Antibody edits against a Streptomyces flavin reductase

The target was flavin reductase from Streptomyces: MAGIVTAGQHGQHGPQAGARSGRADESSFRRAMGTFGTGVAVVTTTGPGGPYATTVNSLTSVSLEPPLLLVCLKKGARTAAAVSAAGAFTVSVLSAGQAGTAARLAASGRPSGERALEGIPHRPGWHGIPVLSGSLSHFGCRVERELPGGDHTIFLGRVHELGTAPDDEPLLYYRGQFARLG

The starting antibody Fv, with heavy chain (HC) and light chain (LC) each numbered sequentially, was: VH: QVQLVQSGAEVKKPGASVKVSCRASGYEFANFEISWVRQAPGQGLEWMGWINMLDSFTDYSQKLQGRVTMTTDTSTNTVYMELRTLQSDDTAVYYCARWGIFDLMYSYNYDMDVWGQGTTVTVSS VL: DVVMTQSPLSLPVTLGQPASISCRSSQSLLDDDGDDVLNWFQQGPGQSPRRLIYKASNRASGVPDRFSGSGSGTDFTLKISRVEAEDVGVYYCMQLAQGPYTFGGGTKVEIK

Backbone model:
């Protein structure tokens, strides 16, 4: 799963001041994008082989009428293929207490299949797709459209079901690190 | 500077337990996991398990399940690894290592990018 | 468990010449994100391991560009384009695709 600002953030750059323009190489792009603080969410879906889940920070509200959001999933990822095949997914927006869950579902070697959500509290949501317990909100979505986005696929989702629990702090992501409100 | 500093060498008898500490500094420890790896004399590296710093979720190698416990102390940025019922073949250098900063957009991981200096545990019979 | 097999076990090299180390896994290392989750580490004499390559081909920060990783699925290679004296030590591959995470047996690089 993608994030911003890491140990690879330096290429062969010369001195760079904050306002100076430079080339959009990979490390500079990630570093610059990392200044945009985000929430953190988990995308889930179902399919052969069990549930699929991955952590994202690419959630964006798109439209109120109809109610649309989008998420970006890496091309070649099993979760992206599963979302495409199912035509449906759930977004669970994470609370500050769920940093461990976020880290696990972002990890390269995370369990898959029946074990994908092992130890992670969840319940069936819209069309039986897991909703992570303890989340601030969730959105049950039908895939409205898939759009190419370079090395990612943009999934435009029509929201058919949602819920909120707004009495907790959000999990945030800033400069490549999980964070919380001050 | 990012550092993992481990507790000092230990000599134990068979049947005893050892508890090795790994203290993190120079980074926000809440955003990382700690893995433990050991290396018997003249041998390769063996992964033992890992612990999430925030929710204390653990995953241990099946070989060590039931003998190893990993815990955290968030007030001191410290992870502990306890290995019980020691045998002579548990003699090894024990390393802690962190997983790196995640890049949620590009699936980047700094898996085991920073290692502690190692703790020699000798089990003599 | 995923078995990681390295070859050769011992690699005597001449300074300034290229070197190549092979790592093969018993099953595919592609994870749910579509990445080959294979890392390479170097352990110098008396030292802790140091990460060289992550996700098969990405060079870690501070690692000289003479090191490169390649491969996909089950077959991976670490190359040193021009061996220097400081490159001696034992090199390990490690898979992080499926727990329990496992290392290769190591390749000892020596100057001959």
């Amino acid at each position: 799963m993608a994030g911003i600002v890491t140990a690879g953030q330096h290429g062969q750059h010369g001195p760079q001041a904050g306002a100076r323009s430079g080339r959009a190489d990979e490390s500079s792009f990630r570093r610059a994008m990392g200044t945009f603080g985000t929430g953190v969410a988990v995308v889930t879906t179902t399919g052969p082989g069990g549930p699929y889940a991955t952590t994202v920070n690419s959630l964006t509200s798109v439209s109120l009428e109809p109610p649309l959001l989008l998420v970006c999933l890496k091309k070649g990822a099993r979760t992206a293929a599963a979302v495409s095949a199912a035509g449906a997914f759930t977004v669970s927006v994470l609370s500050a207490g769920q940093a461990g869950t976020a880290a696990r579902l972002a990890a390269s070697g995370r369990p898959s299949g029946e074990r994908a959500l092992e130890g992670i509290p969840h319940r069936p949501g819209w069309h039986g797709i897991p909703v992570l317990s303890g989340s601030l909100s969730h959105f049950g979505c039908r895939v409205e459209r898939e759009l190419p986005g370079g090395d990612h696929t943009i999934f435009l989702g029509r929201v058919h079901e949602l819920g909120t629990a707004p009495d907790d702090e959000p999990l945030l992501y800033y400069r490549g690190q999980f964070a919380r409100l001050g | 500077q990012v550092q993992l500093v481990q507790s000092g060498a230990e000599v134990k008898k068979p049947g005893a337990s050892v508890k090795v500490s790994c203290r993190a500094s120079g980074y926000e420890f809440a955003n990382f996991e700690i893995s433990w790896v050991r290396q018997a004399p003249g041998q390769g590296l063996e992964w033992m398990g890992w612990i999430n710093m925030l929710d204390s979720f653990t995953d241990y190698s099946q070989k060590l399940q039931g003998r190893v416990t990993m815990t955290t102390d968030t007030s001191t940025n410290t992870v502990y690894m306890e290995l019980r019922t020691l045998q002579s073949d548990d003699t090894a250098v024990y390393y802690c290592a962190r997983w790196g900063i995640f890049d949620l957009m590009y699936s980047y991981n700094y898996d085991m990018d920073v290692w502690g200096q190692g703790t020699t545990v000798t089990v003599s019979s | 468990d995923v078995v990681m097999t390295q070859s050769p076990l011992s690699l005597p090299v001449t300074l300034g010449q290229p070197a190549s180390i092979s790592c093969r896994s018993s099953q595919s290392l592609l994870d749910d994100d579509g990445d080959d989750v294979l890392n390479w580490f170097q352990q110098g004499p008396g030292q802790s391991p140091r990460r060289l390559i992550y996700k098969a081909s990405n060079r870690a920060s501070g690692v000289p560009d003479r090191f490169s990783g390649s491969g996909s699925g089950t077959d991976f290679t670490l190359k040193i384009s021009r061996v220097e004296a400081e490159d001696v030590g034992v090199y390990y591959c490690m898979q992080l695709a499926q727990g329990p995470y496992t290392f290769g047996g190591g390749t000892k690089v020596e100057i001959k």

Every structure and outcome here was predicted by computer, and none has been tested in the laboratory.

Trial 1. We began with HC D103P+S107T and LC A97G. HC Asp103 had formed a salt bridge with target Arg30, while HC Ser107 only grazed target Lys74 and LC Ala97 only grazed target Gly109. The edits were predicted to destabilize the complex, so the starting design remained our template, the best design so far. The variant could not be placed reliably on the target, leaving no new contacts to read. Proline removes the negative charge facing Arg30 and constrains the loop backbone, either of which may have hurt.

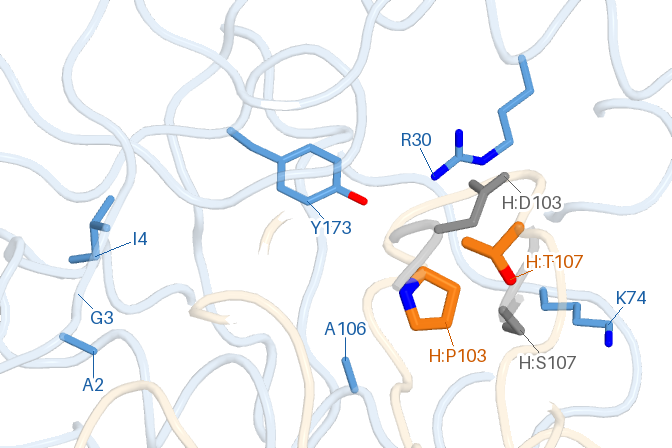
HC D103P+S107T near target Arg30, Lys74 and Tyr173, with old side chains in gray, new ones in orange and target residues in blue. Only one of the repeated predictions is pictured each time, with dashes for its possible hydrogen bonds; some don't hold up in repeat predictions, and the text doesn't count them.

Trial 2. Next came LC D33V+D35T+S61L. LC Asp33 and Asp35 had paired with target Arg110 and Lys74, respectively, and LC Ser61 had no lasting contact. Predicted affinity fell, and we kept the template. No dependable binding arrangement emerged. Neither valine nor threonine can form a salt bridge, so removing neighboring acids from a loop that faced basic residues was a plausible cause.

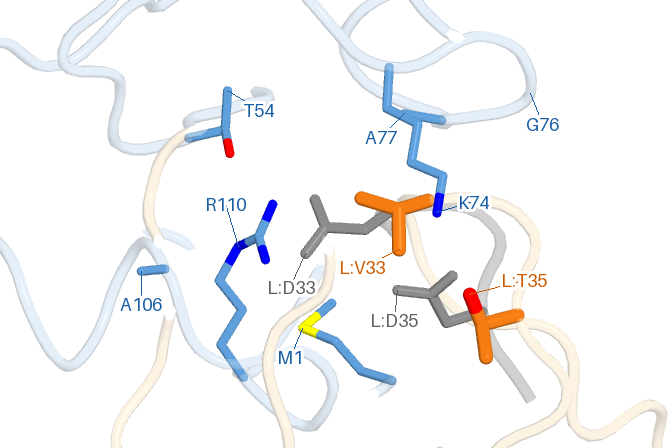
LC D33V+D35T with target Lys74, Ala77 and Arg110.

Trial 3. HC Y108G and LC A97Q changed two peripheral residues: HC Tyr108 had brushed target Arg30, and LC Ala97 had brushed target Gly109. This variant came out behind in the prediction and was dropped. Its position on the target was uncertain, and such faint original contacts did not explain the loss. Glycine may have loosened the third HC binding loop, CDR-H3.

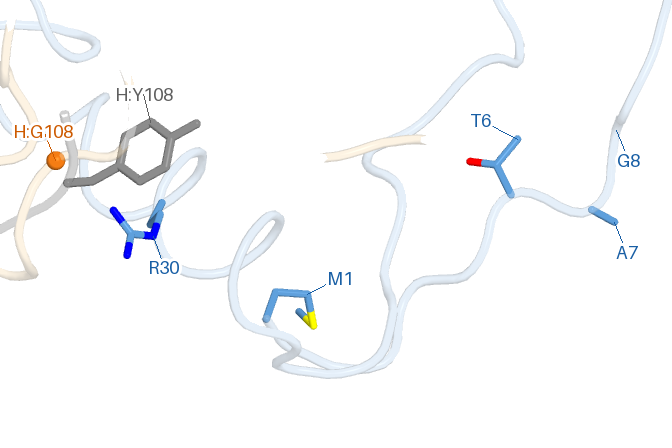
HC Y108G with target Arg30 and the N-terminal residues Thr6, Ala7 and Gly8.

Trial 4. We then tried HC D103N+L104F with LC D32N. HC Asp103 was the partner of target Arg30. HC Leu104 had nestled among target Val40, Thr55, Asn57, Tyr173 and Phe178, with a backbone hydrogen bond to Tyr173. LC Asp32 had held target Arg78 through both a salt bridge and a backbone hydrogen bond. The result was expected to be a weaker binder, and the template stood. With no trustworthy structure, we could only infer why: the amides gave up negative charge, and a rigid phenyl ring may have been too bulky for the pocket around leucine.

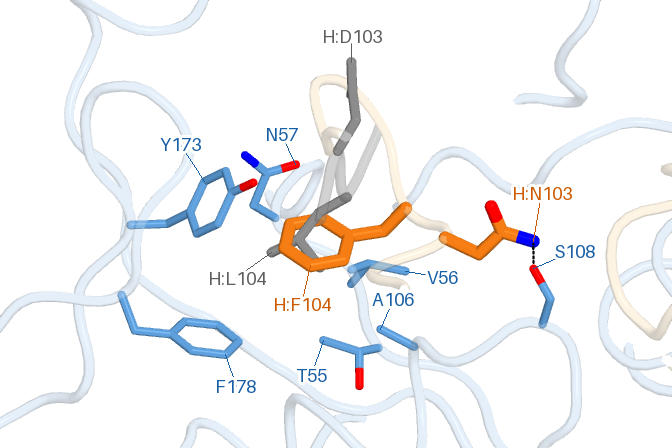
HC D103N+L104F with target Thr55, Asn57, Tyr173 and Phe178.

Trial 5. HC F57W+L104M exchanged hydrophobic residues for others. HC Phe57 had lain against target Arg104, and HC Leu104 had occupied the pocket by target Val40 and Tyr173. The pair was predicted to diminish binding and was not kept. The contacts could not be resolved. Tryptophan may have needed too much room, or the flexible, unbranched methionine may have fitted the pocket less well than a branched side chain.

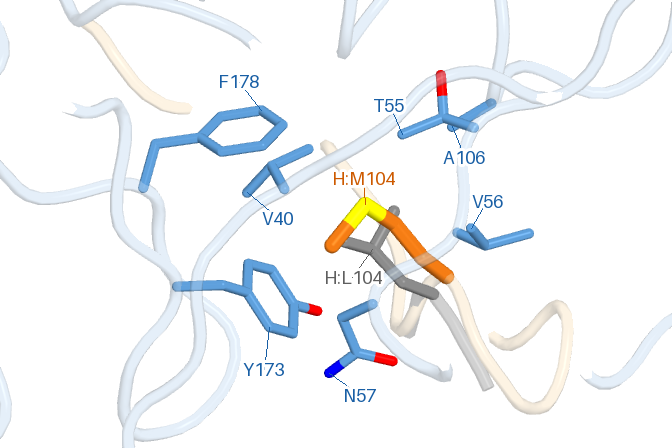
HC L104M with target Val40, Thr55, Asn57 and Tyr173.

Trial 6. Here the edits were HC Y106F and LC V37P. HC Tyr106 had rested against target Phe29, Arg30 and His152, and LC Val37 against target Ser108. In the prediction, this variant fell behind the template, which we retained. It had no well-defined placement. Phenylalanine keeps the ring and loses only the hydroxyl, whereas proline removes a backbone NH and restricts the chain. A distorted CDR-L1 was therefore a reasonable guess, though the hydroxyl could also have mattered.

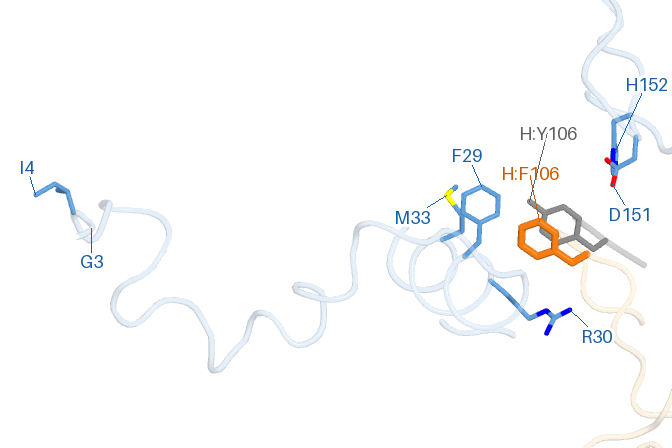
HC Y106F with target Phe29, Arg30 and His152.

Trial 7. HC N52S+L104N came together with LC L30D. HC Asn52 had touched target Gly100, HC Leu104 had sat in its pocket, and the backbone of LC Leu30 had hydrogen-bonded to target Arg78. Predicted affinity dropped, leaving the template unchanged. The prediction did not settle on a convincing complex. Asparagine is close to leucine in size, but burying its amide beside target Val40 and Phe178 would probably cost favorable interactions with water.

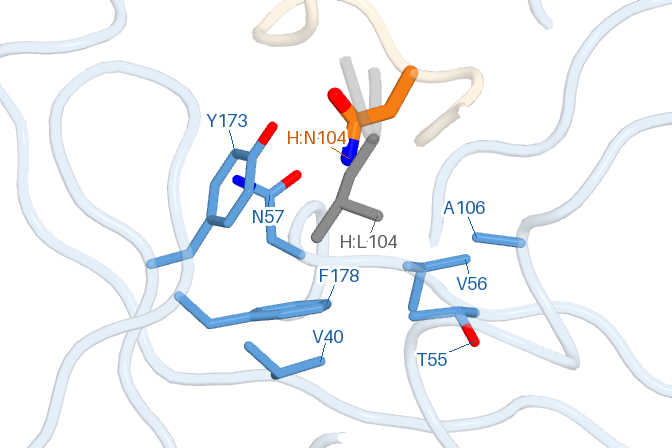
HC L104N with target Val40, Asn57, Tyr173 and Phe178.

Trial 8. HC I101G and LC D32S both shortened side chains. HC Ile101 had made glancing contact with target Gly176, and LC Asp32 had engaged target Arg78. Together they were predicted to destabilize the complex, and we set them aside. The binding geometry was again unclear. Serine may have been too short to lie along the arginine, or glycine may have deprived CDR-H3 of support.

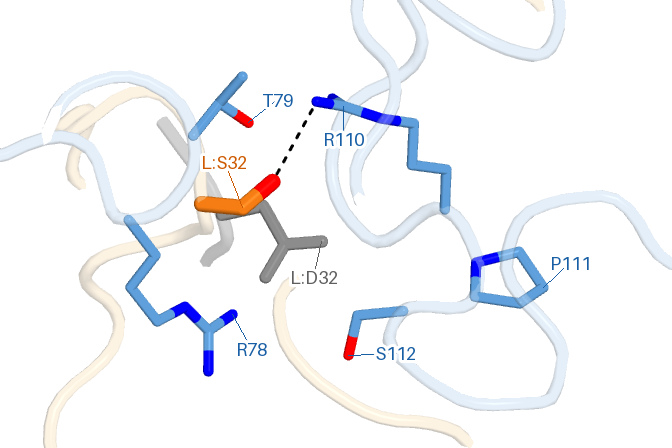
LC D32S with target Arg78, Thr79 and Arg110.

Trial 9. We turned to HC N31G+Y108E with LC G99Y. HC Asn31 had leaned on target Gln177 and Phe178, hydrogen-bonding to the latter's backbone. HC Tyr108 had skimmed target Arg30, and LC Gly99 had no regular partner. This combination was predicted to boost binding greatly, and it became the template. The antibody shifted on the target. HC Glu108 formed a salt bridge with Arg30, while LC Tyr99 lay along target Gly109, Arg110 and Pro111 and made a backbone-to-backbone hydrogen bond with Gly109. HC Gly31 kept only light contact. Elsewhere, HC Glu33 and Trp50 reached target Ala103, but LC Asp33 lost its bridge to Arg110 and HC Asn109 its bond to target Ser108. The new charge pair and the aromatic cover over the target loop probably outweighed those losses, although we could not divide the credit.

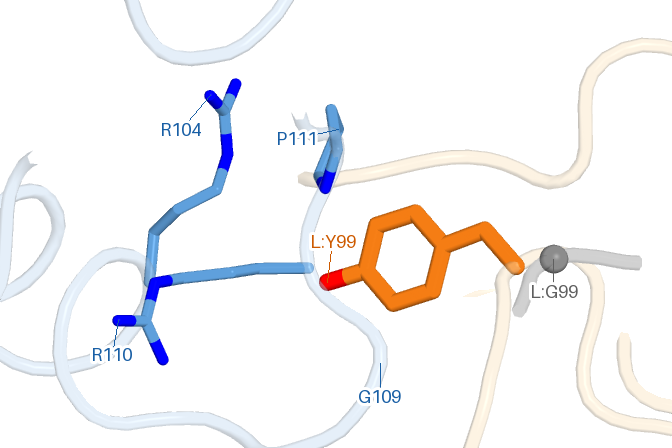
LC G99Y with target Gly109, Arg110 and Pro111.

Trial 10. On that template we made HC F102L and LC D32N. The backbone of HC Phe102 had hydrogen-bonded to target Tyr173, and LC Asp32 now bridged both target Arg78 and Arg110. Predicted affinity stayed about level, so the edits were not carried forward. HC Leu102 preserved the backbone bond. LC Asn32 kept its own backbone bond to Arg78, added another hydrogen bond to it and touched both arginines. A neutral amide could apparently stand in for the acid here, which suggested that the HC edits had been the greater problem in trial 4, albeit on a different template.

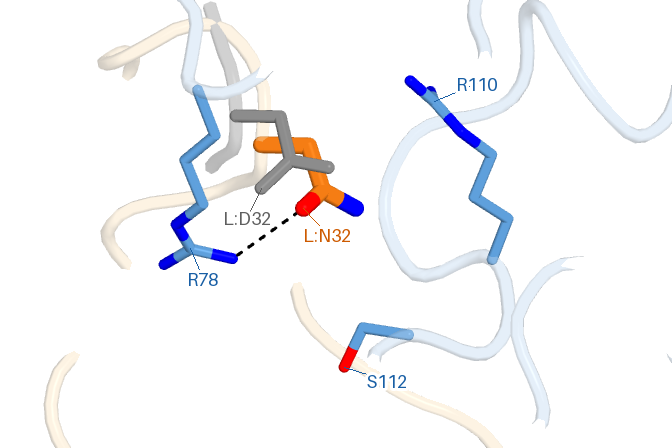
LC D32N with target Arg78, Arg110 and Ser112.

Trial 11. HC F102W+Y110D altered two CDR-H3 aromatics. HC Phe102 had supplied that backbone bond to target Tyr173, and HC Tyr110 had lightly touched target Gly176 and Gln177. We were left with what was expected to be a weaker binder, and kept the template. HC Trp102 lay against target Arg30 and no longer bonded to Tyr173, while HC Asp110 found no steady partner. LC Tyr99 also lost its backbone bond to target Gly109. Since the smaller leucine had preserved the Tyr173 bond, the large indole may have pushed the loop out of position.

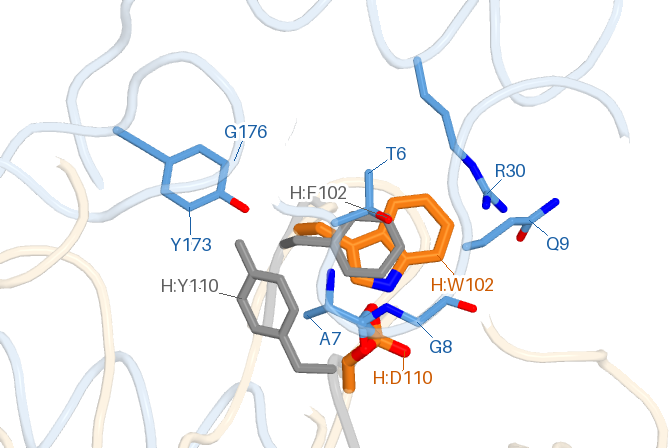
HC F102W+Y110D with target Arg30, Tyr173 and Gly176.

Trial 12. The next pair was HC L54M+S107N. HC Leu54, in CDR-H2, had contacted target Ala99 and Phe178, whereas HC Ser107 had no consistent contact in this template. The variant came out ahead in the prediction and took over as the template. HC Met54 kept leucine's partners and extended to target Leu171, Ala179 and Arg180, while HC Asn107 just reached target Ala106. HC Gly31 gained backbone hydrogen bonds to target Gln177 and Phe178. Methionine's length and flexibility seemed to suit this spread-out, largely nonpolar surface, though it was never tested alone.

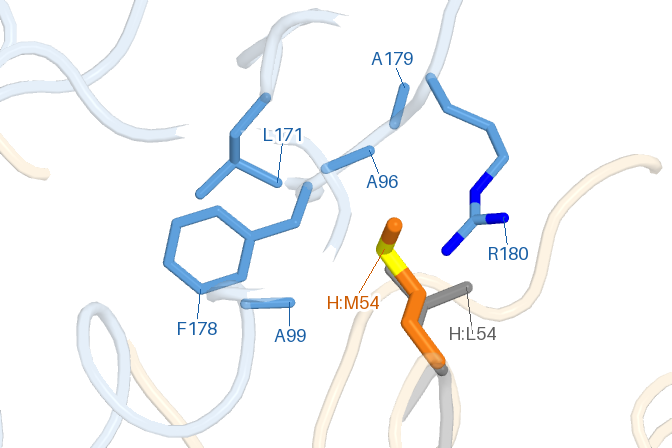
HC L54M with target Ala99, Leu171, Phe178, Ala179 and Arg180.

Trial 13. We then combined HC D59S with LC Y99G. HC Asp59 had formed a salt bridge with target Arg104, and LC Tyr99 had covered target Gly109 and Pro111, bonding to the Gly109 backbone. Predicted affinity fell sharply, and the template stayed. HC Ser59 lost hold of the target, and LC Gly99 merely grazed Gly109. HC Trp50 came away from target Ala103, and LC Leu96 lost a backbone bond to target Ser108. LC Asp33 regained its bridge to target Arg110, but that evidently could not offset the loss of both a charge pair and an aromatic contact.

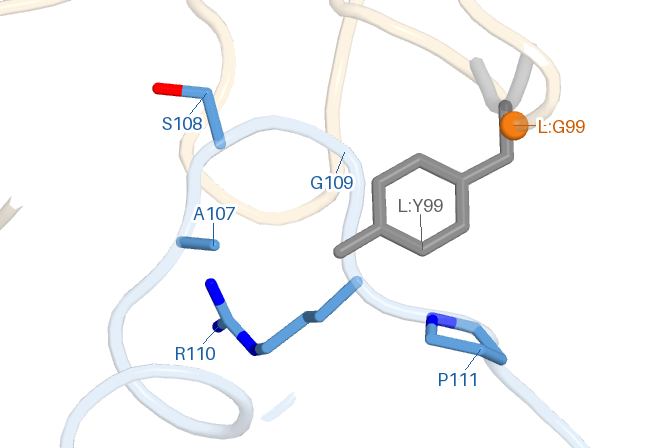
LC Y99G with target Ser108, Gly109, Arg110 and Pro111.

Trial 14. HC L104I was paired with LC D32Q. HC Leu104 had been touching target Val40, Thr55, Asn57 and Tyr173, and LC Asp32 had its salt bridge and backbone bond to target Arg78. These edits were predicted to stabilize the complex, and we adopted them into the template. HC Ile104 retained the pocket contacts and added target Val56. LC Gln32 gave up the salt bridge but kept the backbone bond, lay against target Arg78 and Arg110, and hydrogen-bonded to the Arg110 backbone. LC Asp33 again paired with Arg110. Considered alongside phenylalanine, methionine and asparagine, isoleucine suggested a pocket suited to compact, branched hydrocarbons. Glutamine's extra reach may have contributed as well.

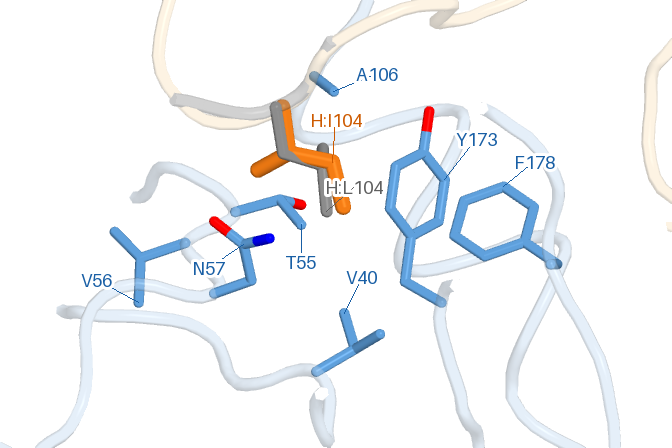
HC L104I with target Val40, Thr55, Val56, Asn57 and Tyr173.

Trial 15. HC G31S and LC Y99D revisited two edited positions. HC Gly31 had bonded through its backbone to target Gln177 and Phe178, and LC Tyr99 still lay over target Gly109 and Pro111. The prediction put this variant far behind, so the template was retained. HC Ser31 hydrogen-bonded to Gln177 and the Phe178 backbone, but LC Asp99 made no lasting contact, despite the nearby target Arg110. HC Met54 also lost target Leu171, and HC Glu33 lost target Ala103. As in trial 13, a large predicted loss accompanied removal of the tyrosine, suggesting that this spot needed a broad ring more than a charge. Both trials, however, included another edit.

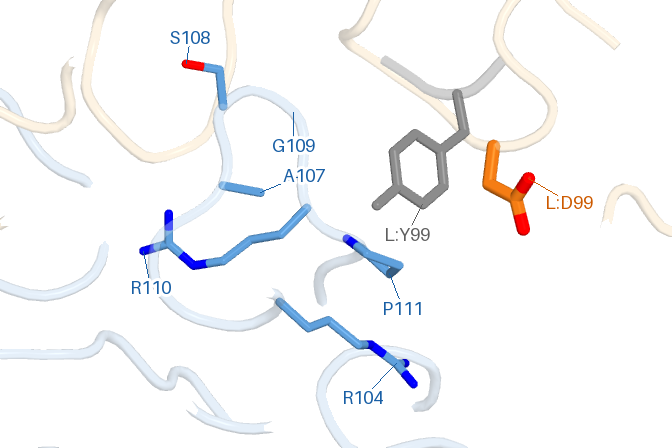
LC Y99D with target Arg104, Gly109, Arg110 and Pro111.

The best design overall came from trial 14 and carried HC N31G+L54M+L104I+S107N+Y108E and LC D32Q+G99Y. It had a confidently modelled interface and was expected to be a far stronger binder than the start. Its sequence was: VH: QVQLVQSGAEVKKPGASVKVSCRASGYEFAGFEISWVRQAPGQGLEWMGWINMMDSFTDYSQKLQGRVTMTTDTSTNTVYMELRTLQSDDTAVYYCARWGIFDIMYNENYDMDVWGQGTTVTVSS VL: DVVMTQSPLSLPVTLGQPASISCRSSQSLLDQDGDDVLNWFQQGPGQSPRRLIYKASNRASGVPDRFSGSGSGTDFTLKISRVEAEDVGVYYCMQLAQYPYTFGGGTKVEIK

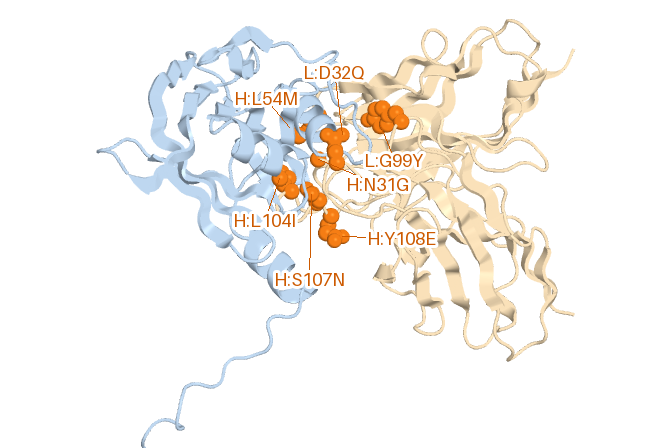
The whole final complex, with the target in pale blue, the binder in pale orange and side chains that differ from the start as orange spheres.

So what did this target want from a binder? In CDR-H3, the predictions favored a branched aliphatic residue at HC 104, in the pocket by target Val40, Thr55 and Tyr173. Around it, HC Ile101 and Phe102 bonded to Tyr173 through their backbones, and HC Met105 and Tyr106 lay against target His152. They also favored a long, flexible hydrophobic residue at HC 54, reaching target Leu171 and Phe178, with glycine at HC 31 bonding to the Phe178 backbone. An aromatic ring at LC 99 was preferred over target Gly109 and Pro111.

At the target's basic residues, the predictions favored acids: HC 103 and 108 for Arg30, HC 59 for Arg104, and LC 33 and 35 for Arg110 and Lys74. LC 32 was the exception, where a neutral amide served well. Since the edits always came in groups, these preferences remained inferences. The predictions argued against stripping the other acids, introducing proline at HC 103 or LC 37, enlarging HC 102 to tryptophan, putting an aromatic, polar or unbranched residue at HC 104, and, most strongly, giving up the tyrosine at LC 99.